The target is KstR2, a helix-turn-helix transcriptional repressor from Urinicoccus. The site is a mostly helical surface that mixes hydrophobic and charged side chains and includes a short loop.

Target sequence: MRKRITSRQEILENCQDLVSEKGLNALDIRTVAAACHVSVGSIYNHFESKDDLVYGVLNHAWGKIFDLADSSQDKPTSFLDYLEWLFSSLAQKKAEGAEFFNLYSLGLAYKNPQLGRDLFARHTGPLKEELKKAWEEDGKFGKFYEKKESDKKIDFLFTSLIGALLTESISKEDFMALASKYIEIVQ

Starting minibinder, 64 residues: MDEEILEIVLFFKLYLEEVKKNGGKKGEEVLKNFSFLLSFFFPDDPDFAEEIIKILEKYFKKLK

Structure prediction before any mutation:
Amino acid sequence: MRKRITSRQEILENCQDLVSEKGLNALDIRTVAAACHVSVGSIYNHFESKDDLVYGVLNHAWGKIFDLADSSQDKPTSFLDYLEWLFSSLAQKKAEGAEFFNLYSLGLAYKNPQLGRDLFARHTGPLKEELKKAWEEDGKFGKFYEKKESDKKIDFLFTSLIGALLTESISKEDFMALASKYIEIVQ
Amino acid sequence: MDEEILEIVLFFKLYLEEVKKNGGKKGEEVLKNFSFLLSFFFPDDPDFAEEIIKILEKYFKKLK
């Protein structure tokens, strides 16, 4: 008789593989237990429910998508160049994890709005802080930086960037043209 | 109108015009998706997000 005790991390890695093959709809407790070669009870030792499992899978996957530390390029210092770099970097990461970062997956995270917002803020907060720093330190726009008002404008611009990526509604070039106009208007 | 709200509305208006060039009929769907995202990113000011969406819905009717 073979006993398998699978860590939370190992379960999440198996779930990532399962989702890559069959989509997020394949995440149910029995299917995950079978994929991990453990009992249903073993999955419940790590996750309170199917919704908790889905939250854990998205948290794990979004941690990889929003982790830009392995970029080989020096980050640009101008605000608009940094914004374009951010768009390109996230577009690449989204393509690598497309099953985990789309409007459907965001809707699943939002089933509990408070948890969904906390999950998203956990992974995007550092990127927003870097974007705020790029504005503050920008040679042209930095003199207009006012913490409270600029933070709202950054939140809006970041939201718009995420919206462009999730909807695939406009190109990077068109987004950057709009962002450039926006920044000139708000100065 | 609050100048901050006007600035954001102008950006989204231009955004929707670019979407229209690429697909025409997707503007309403994009607006709904941005409505969702706005409530997601501005949790401490839900009236702000709602006011933006109301203004955009008015302008979106003019894009027909």

All structures and outcomes here are computed predictions, and none has been confirmed by experiment. Each trial mutates the best design so far, called the reference. The first reference is the starting design, which cannot be placed on the target with confidence. Below, residues numbered up to 64 are the binder's, and those above 100 are the target's.

Trial 1, Glu7Asn + Phe11Leu + Phe42Ala, ranks lower than the reference. It removes a charge and an aromatic ring from helix 1, and another ring from the loop after helix 2. Neither design has a reliable placement, so contacts cannot explain the drop.

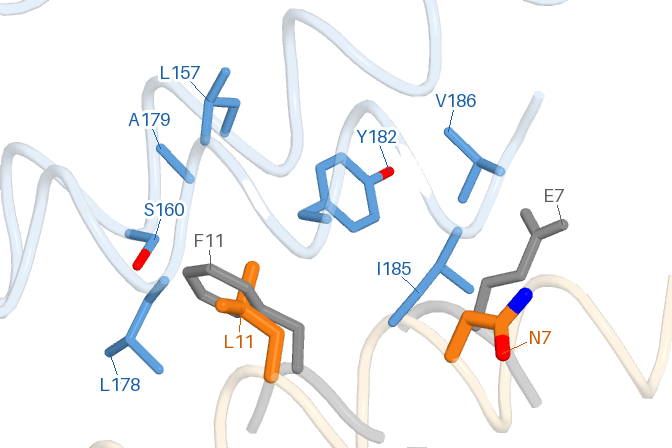
Phe11Leu and Glu7Asn near target Leu178, Tyr182 and Ile185, with old side chains gray, new ones orange and target residues blue. Throughout, dashed lines are the polar contacts of just the one model drawn; the text goes by what most predictions agree on, which may be fewer bonds.

Trial 2 makes Ile8Asn + Phe11Tyr + Phe40Arg and also ranks lower. Side chains on helices 1 and 2 become more polar, which may cost useful hydrophobic surface, but the binder's position remains uncertain.

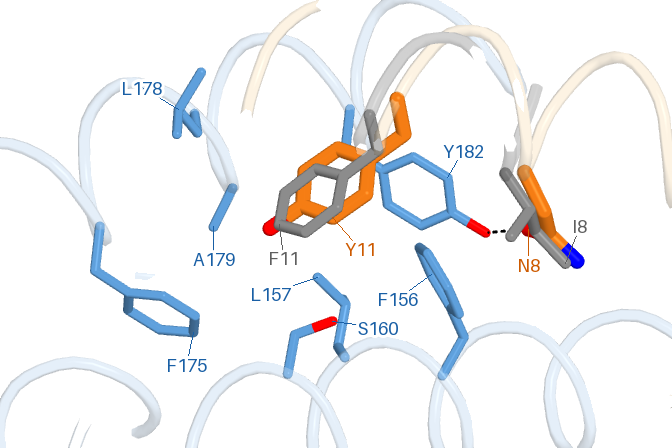
Phe11Tyr and Ile8Asn with target Phe156, Leu178 and Tyr182.

In trial 3, Phe34Glu + Phe40Ala + Phe42Tyr lowers the rank. Helix 2 loses two rings, and the loop ring gains a hydroxyl. Again there are no dependable contacts to interpret.

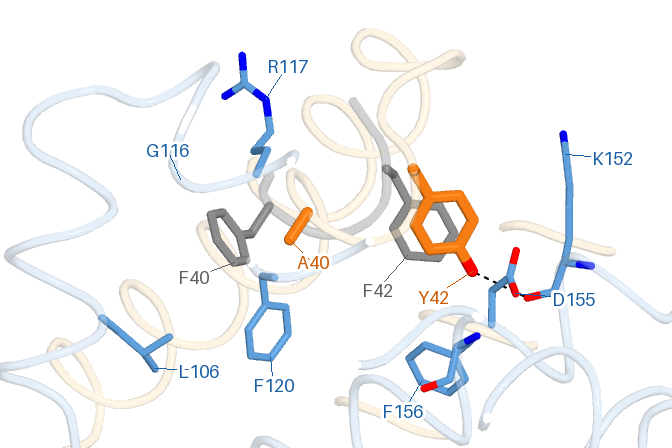
Phe40Ala and Phe42Tyr with target Arg117, Phe120, Lys152 and Phe156.

Trial 4, Glu18Asp, ranks lower as well. This helix 1 side chain shortens but keeps its negative charge. The placement is still unresolved, and the starting design remains the reference.

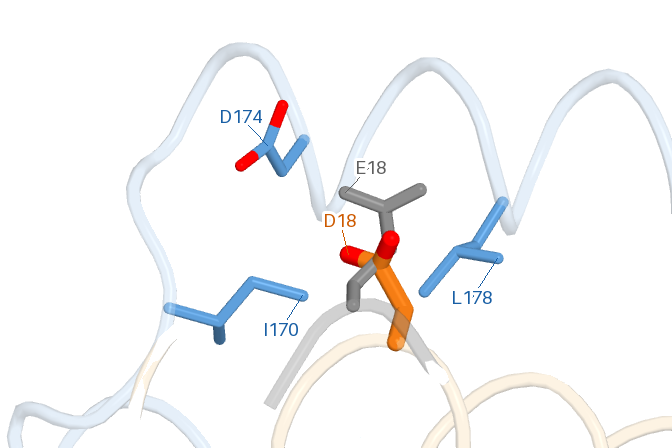
Glu18Asp beside target Ile170, Asp174 and Leu178.

Trial 5 is Ile8Met, and it ranks far higher. The binder now has a confident placement, with Met8 on helix 1 resting against target Lys152 and Phe156. Methionine is longer and more flexible than the branched isoleucine, and generally suits a helix better. It plausibly reaches the aromatic ring and the lysine's hydrocarbon stem more easily. As the only mutation, it earns the credit, and this design becomes the reference.

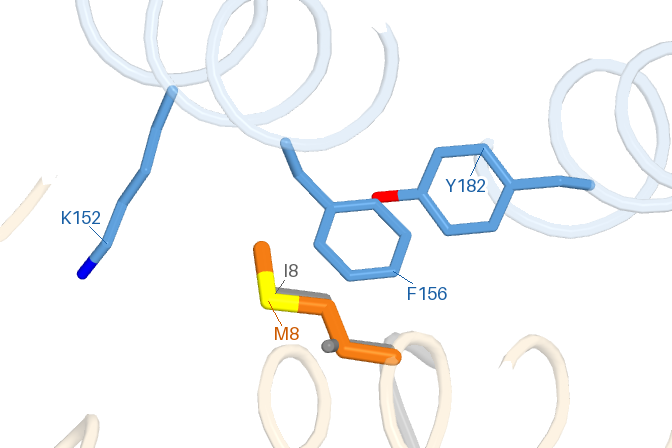
Ile8Met with target Lys152, Phe156 and Tyr182.

With Leu14Met + Glu18Lys + Phe40Tyr, trial 6 ranks higher. On helix 1, Met14 keeps the contact with target Leu178 and also reaches Lys181. Glu18 sits close to the like charge of target Asp174, whereas Lys18 forms a salt bridge with it, though it gives up Ile170. On helix 2, Tyr40 leaves Phe120, stays against Arg117 and hydrogen-bonds to the backbone of Gly116 and Arg117. Binder Phe36 also picks up Leu103. Turning repulsion into attraction is an appealing explanation, but no mutation is isolated. All three are carried forward.

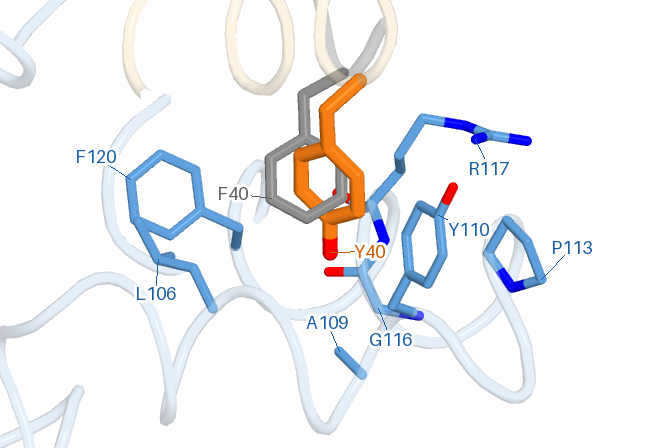
Phe40Tyr with target Gly116, Arg117 and Phe120.

Glu29Phe, in trial 7, ranks lower. The new ring on helix 2 keeps the glutamate's contact with target Thr167 and adds Leu103, while Tyr40 gains Tyr110. However, binder Asn33 loses Thr167 and Phe36 loses Leu103. The bulky ring may simply displace its neighbours from their partners.

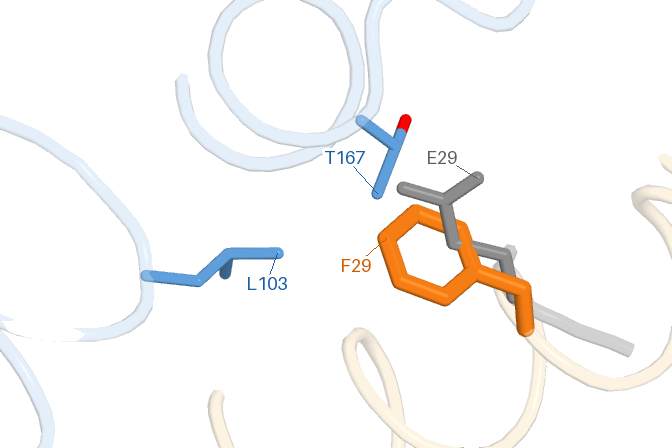
Glu29Phe beside target Leu103 and Thr167.

Trial 8, Val19Thr, gives a lower rank. Both residues touch target Ser169 from helix 1, and Lys18 gains Ile170, but binder Lys26 loses its hydrogen bond to the Glu168 backbone. Swapping a methyl for a hydroxyl barely alters size, yet it seems to disturb the fit against the target loop.

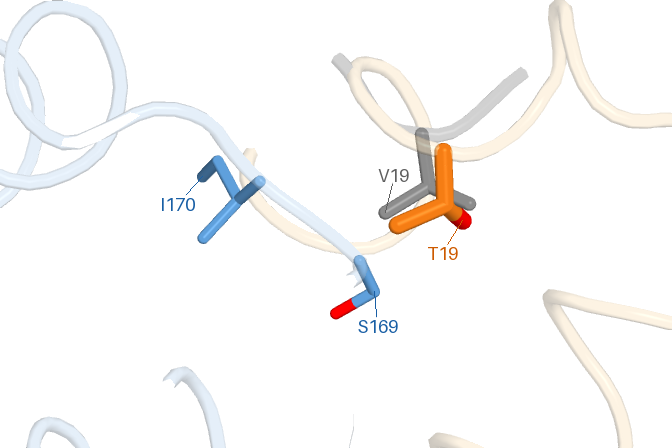
Val19Thr next to target Ser169 and Ile170.

Trial 9 combines Phe12Tyr + Tyr15Leu + Lys26Leu and ranks lower. On helix 1, Tyr12 keeps target Phe156 and adds a hydrogen bond to Ser160. Leu15 retains Ile170 and Leu178 but loses Ala164 and the hydrogen bond to Ser169. On helix 2, Leu26 cannot reproduce the lysine's bonds to the backbone of Thr167 and Glu168. Val19 and Asn33 lose contacts in the same region. A looser hold around the target loop probably outweighs the gains, which include Phe11 reaching Phe175.

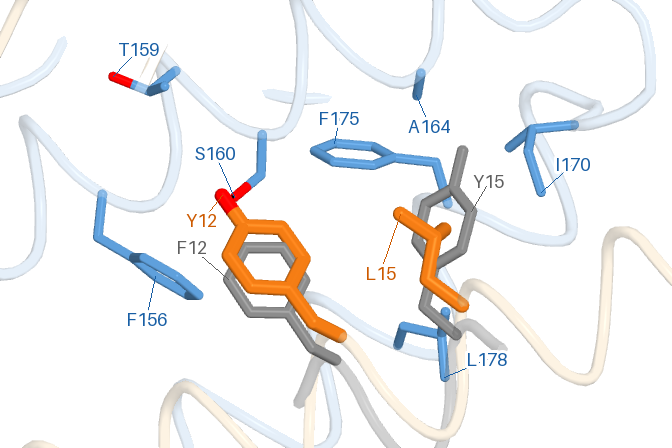
Tyr15Leu and Phe12Tyr with target Phe156, Ser160, Ala164 and Ile170.

In trial 10, Phe11Tyr + Val19Asn + Lys32Val ranks far lower, and the binder can no longer be placed reliably. In the reference, Phe11 nestles among target Phe156, Ser160, Leu178 and Tyr182, Val19 touches Ser169, and Lys32 on helix 2 has no lasting target partner. Burying a hydroxyl in the largely hydrophobic surroundings of Phe11 could be costly, although the other two mutations may share the blame.

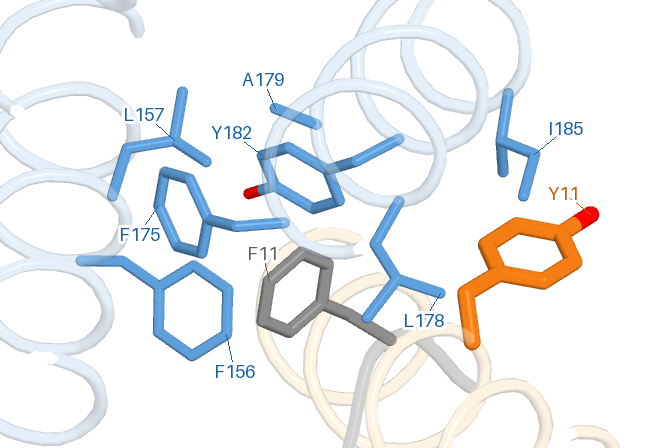
Phe11Tyr, overlaid on the reference's pose, with target Phe156, Leu178 and Tyr182.

Trial 11, Leu10Phe, leaves the rank about level. Leucine only grazes target Ile185 from helix 1, whereas phenylalanine lies against it, and Phe11 gains Phe175. Extra contact does not always improve a design, and the mutation is not kept.

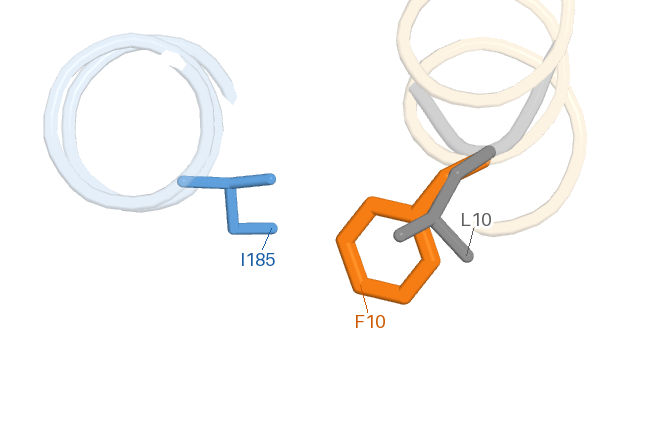
Leu10Phe beside target Ile185.

Trial 12 makes Lys26Glu + Glu29Ala + Phe42Tyr and ranks far lower. Positions 26 and 29 both let go of the target stretch from Thr167 to Ser169. In the binder's loop, Phe42 lies against Lys152, Asp155 and Phe156, but Tyr42 merely brushes Lys152. Phe36 and Phe48 also lose contacts, and a new hydrogen bond from Asn22 to Asp174 does not compensate. Weakening two separate patches at once may explain the size of the fall.

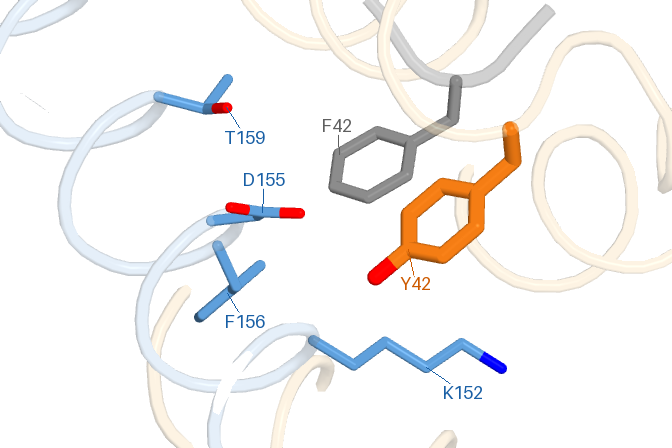
Phe42Tyr with target Lys152, Asp155 and Phe156.

Asn22Ala + Phe41Leu + Pro43Tyr ranks lower in trial 13. Ala22 on helix 1 gives up only glancing contacts, Leu41 on helix 2 still meets target Phe120 and Thr159, and loop residue 43 still meets Arg117. Elsewhere, Lys18 and Tyr40 gain partners, but Lys26 loses Glu168 and Ser169, and Phe36 loses Leu103. Contacts at the mutated positions explain little, so the cost may be indirect.

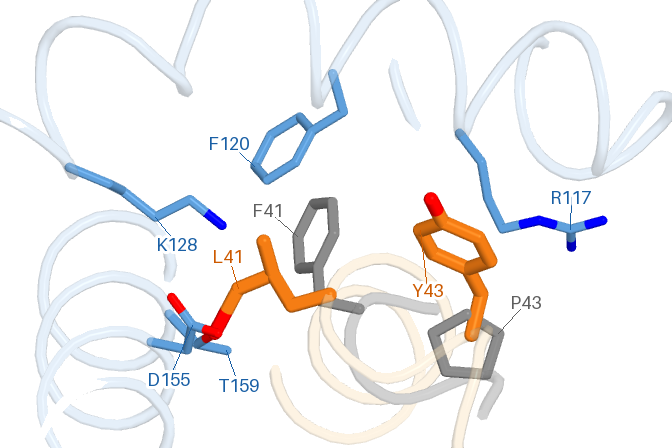
Phe41Leu and Pro43Tyr with target Arg117, Phe120 and Thr159.

Trial 14, Leu10Glu + Tyr40Gln + Leu56Phe, ranks higher. Position 10 still only grazes target Ile185. Gln40 gives up the tyrosine's backbone hydrogen bonds but lies against both Arg117 and Phe120. On helix 3, Phe56 reaches Phe156, where leucine makes no lasting target contact. Binder Phe12 loses Phe156, while Leu37 gains Phe120 and Leu38 gains Phe156 and Thr159. Helix 2 appears to settle more closely onto the hydrophobic surface, though no single mutation can be credited. All three enter the reference.

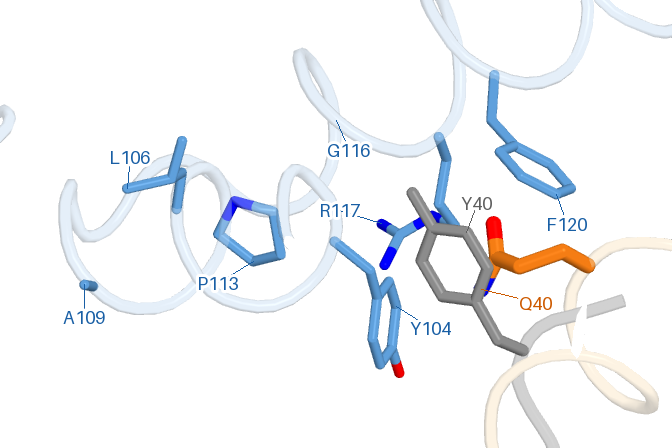
Tyr40Gln with target Gly116, Arg117 and Phe120.

In trial 15, Lys26Asn + Glu29Ser + Phe42Lys ranks far lower. The shorter Asn26 keeps only the backbone bond to target Thr167, which Ser29 scarcely reaches. Lys42 holds none of the phenylalanine's contacts. Along helix 2, Leu37 loses Phe120, Leu38 loses Thr159, and Phe41 trades Phe120 for Asp155 and Phe156. These are the positions mutated in trial 12, so the trio appears important, but its members' roles cannot be separated.

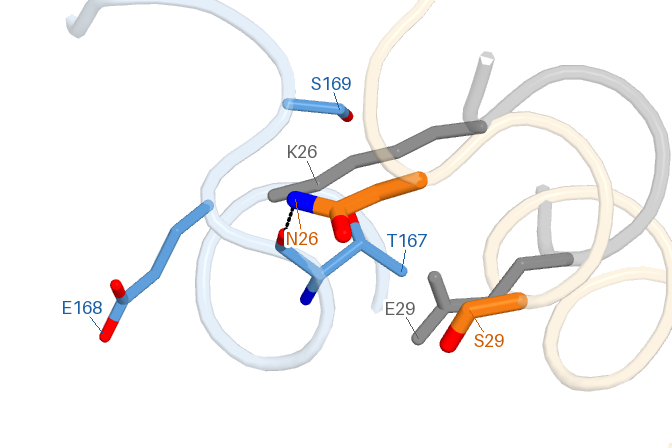
Lys26Asn and Glu29Ser with target Thr167, Glu168 and Ser169.

The best design is that of trial 14. It carries Ile8Met + Leu10Glu + Leu14Met + Glu18Lys + Phe40Gln + Leu56Phe, ranks far higher than the start and has a confidently predicted interface.

Final sequence: MDEEILEMVEFFKMYLEKVKKNGGKKGEEVLKNFSFLLSQFFPDDPDFAEEIIKIFEKYFKKLK

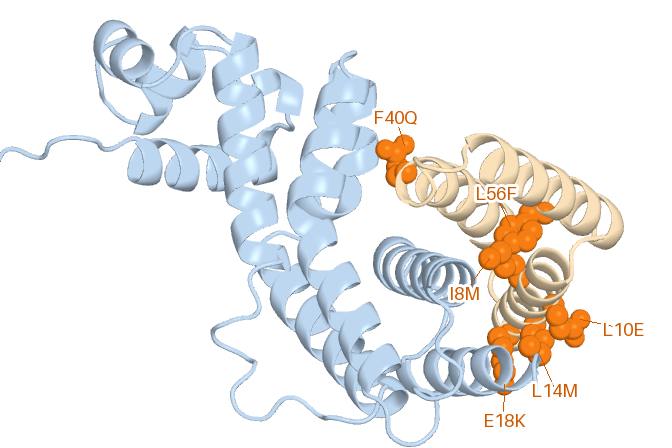
The final complex, with the target pale blue, the binder pale orange and side chains that differ from the start as orange spheres.

The predictions favor a hydrophobic centre built around target Phe156. Binder Met8 has the clearest support, and Phe11, Leu38, Phe42 and Phe56 join it on that residue. Phe11, Met14 and Tyr15 cover target Leu178, while Leu37 and Phe41 cover Phe120 and Thr159, with Gln40 alongside. Around this centre, the favored design pairs opposite charges: binder Lys18 with Asp174, Glu4 and Asp45 with Lys152, and Glu7 with Lys153. It also holds the stretch from Thr167 to Ser169 with long hydrogen-bond donors, Tyr15 and Lys26, supported by Val19 and Glu29. Position 10 appears tolerant.

The predictions argue against isoleucine at 8, threonine at 19 and phenylalanine at 29, each shown by a single mutation. With less certainty, because the mutations come in groups, they also discourage replacing Phe11, Tyr15, Lys26 or Phe42, even with a change as small as phenylalanine to tyrosine.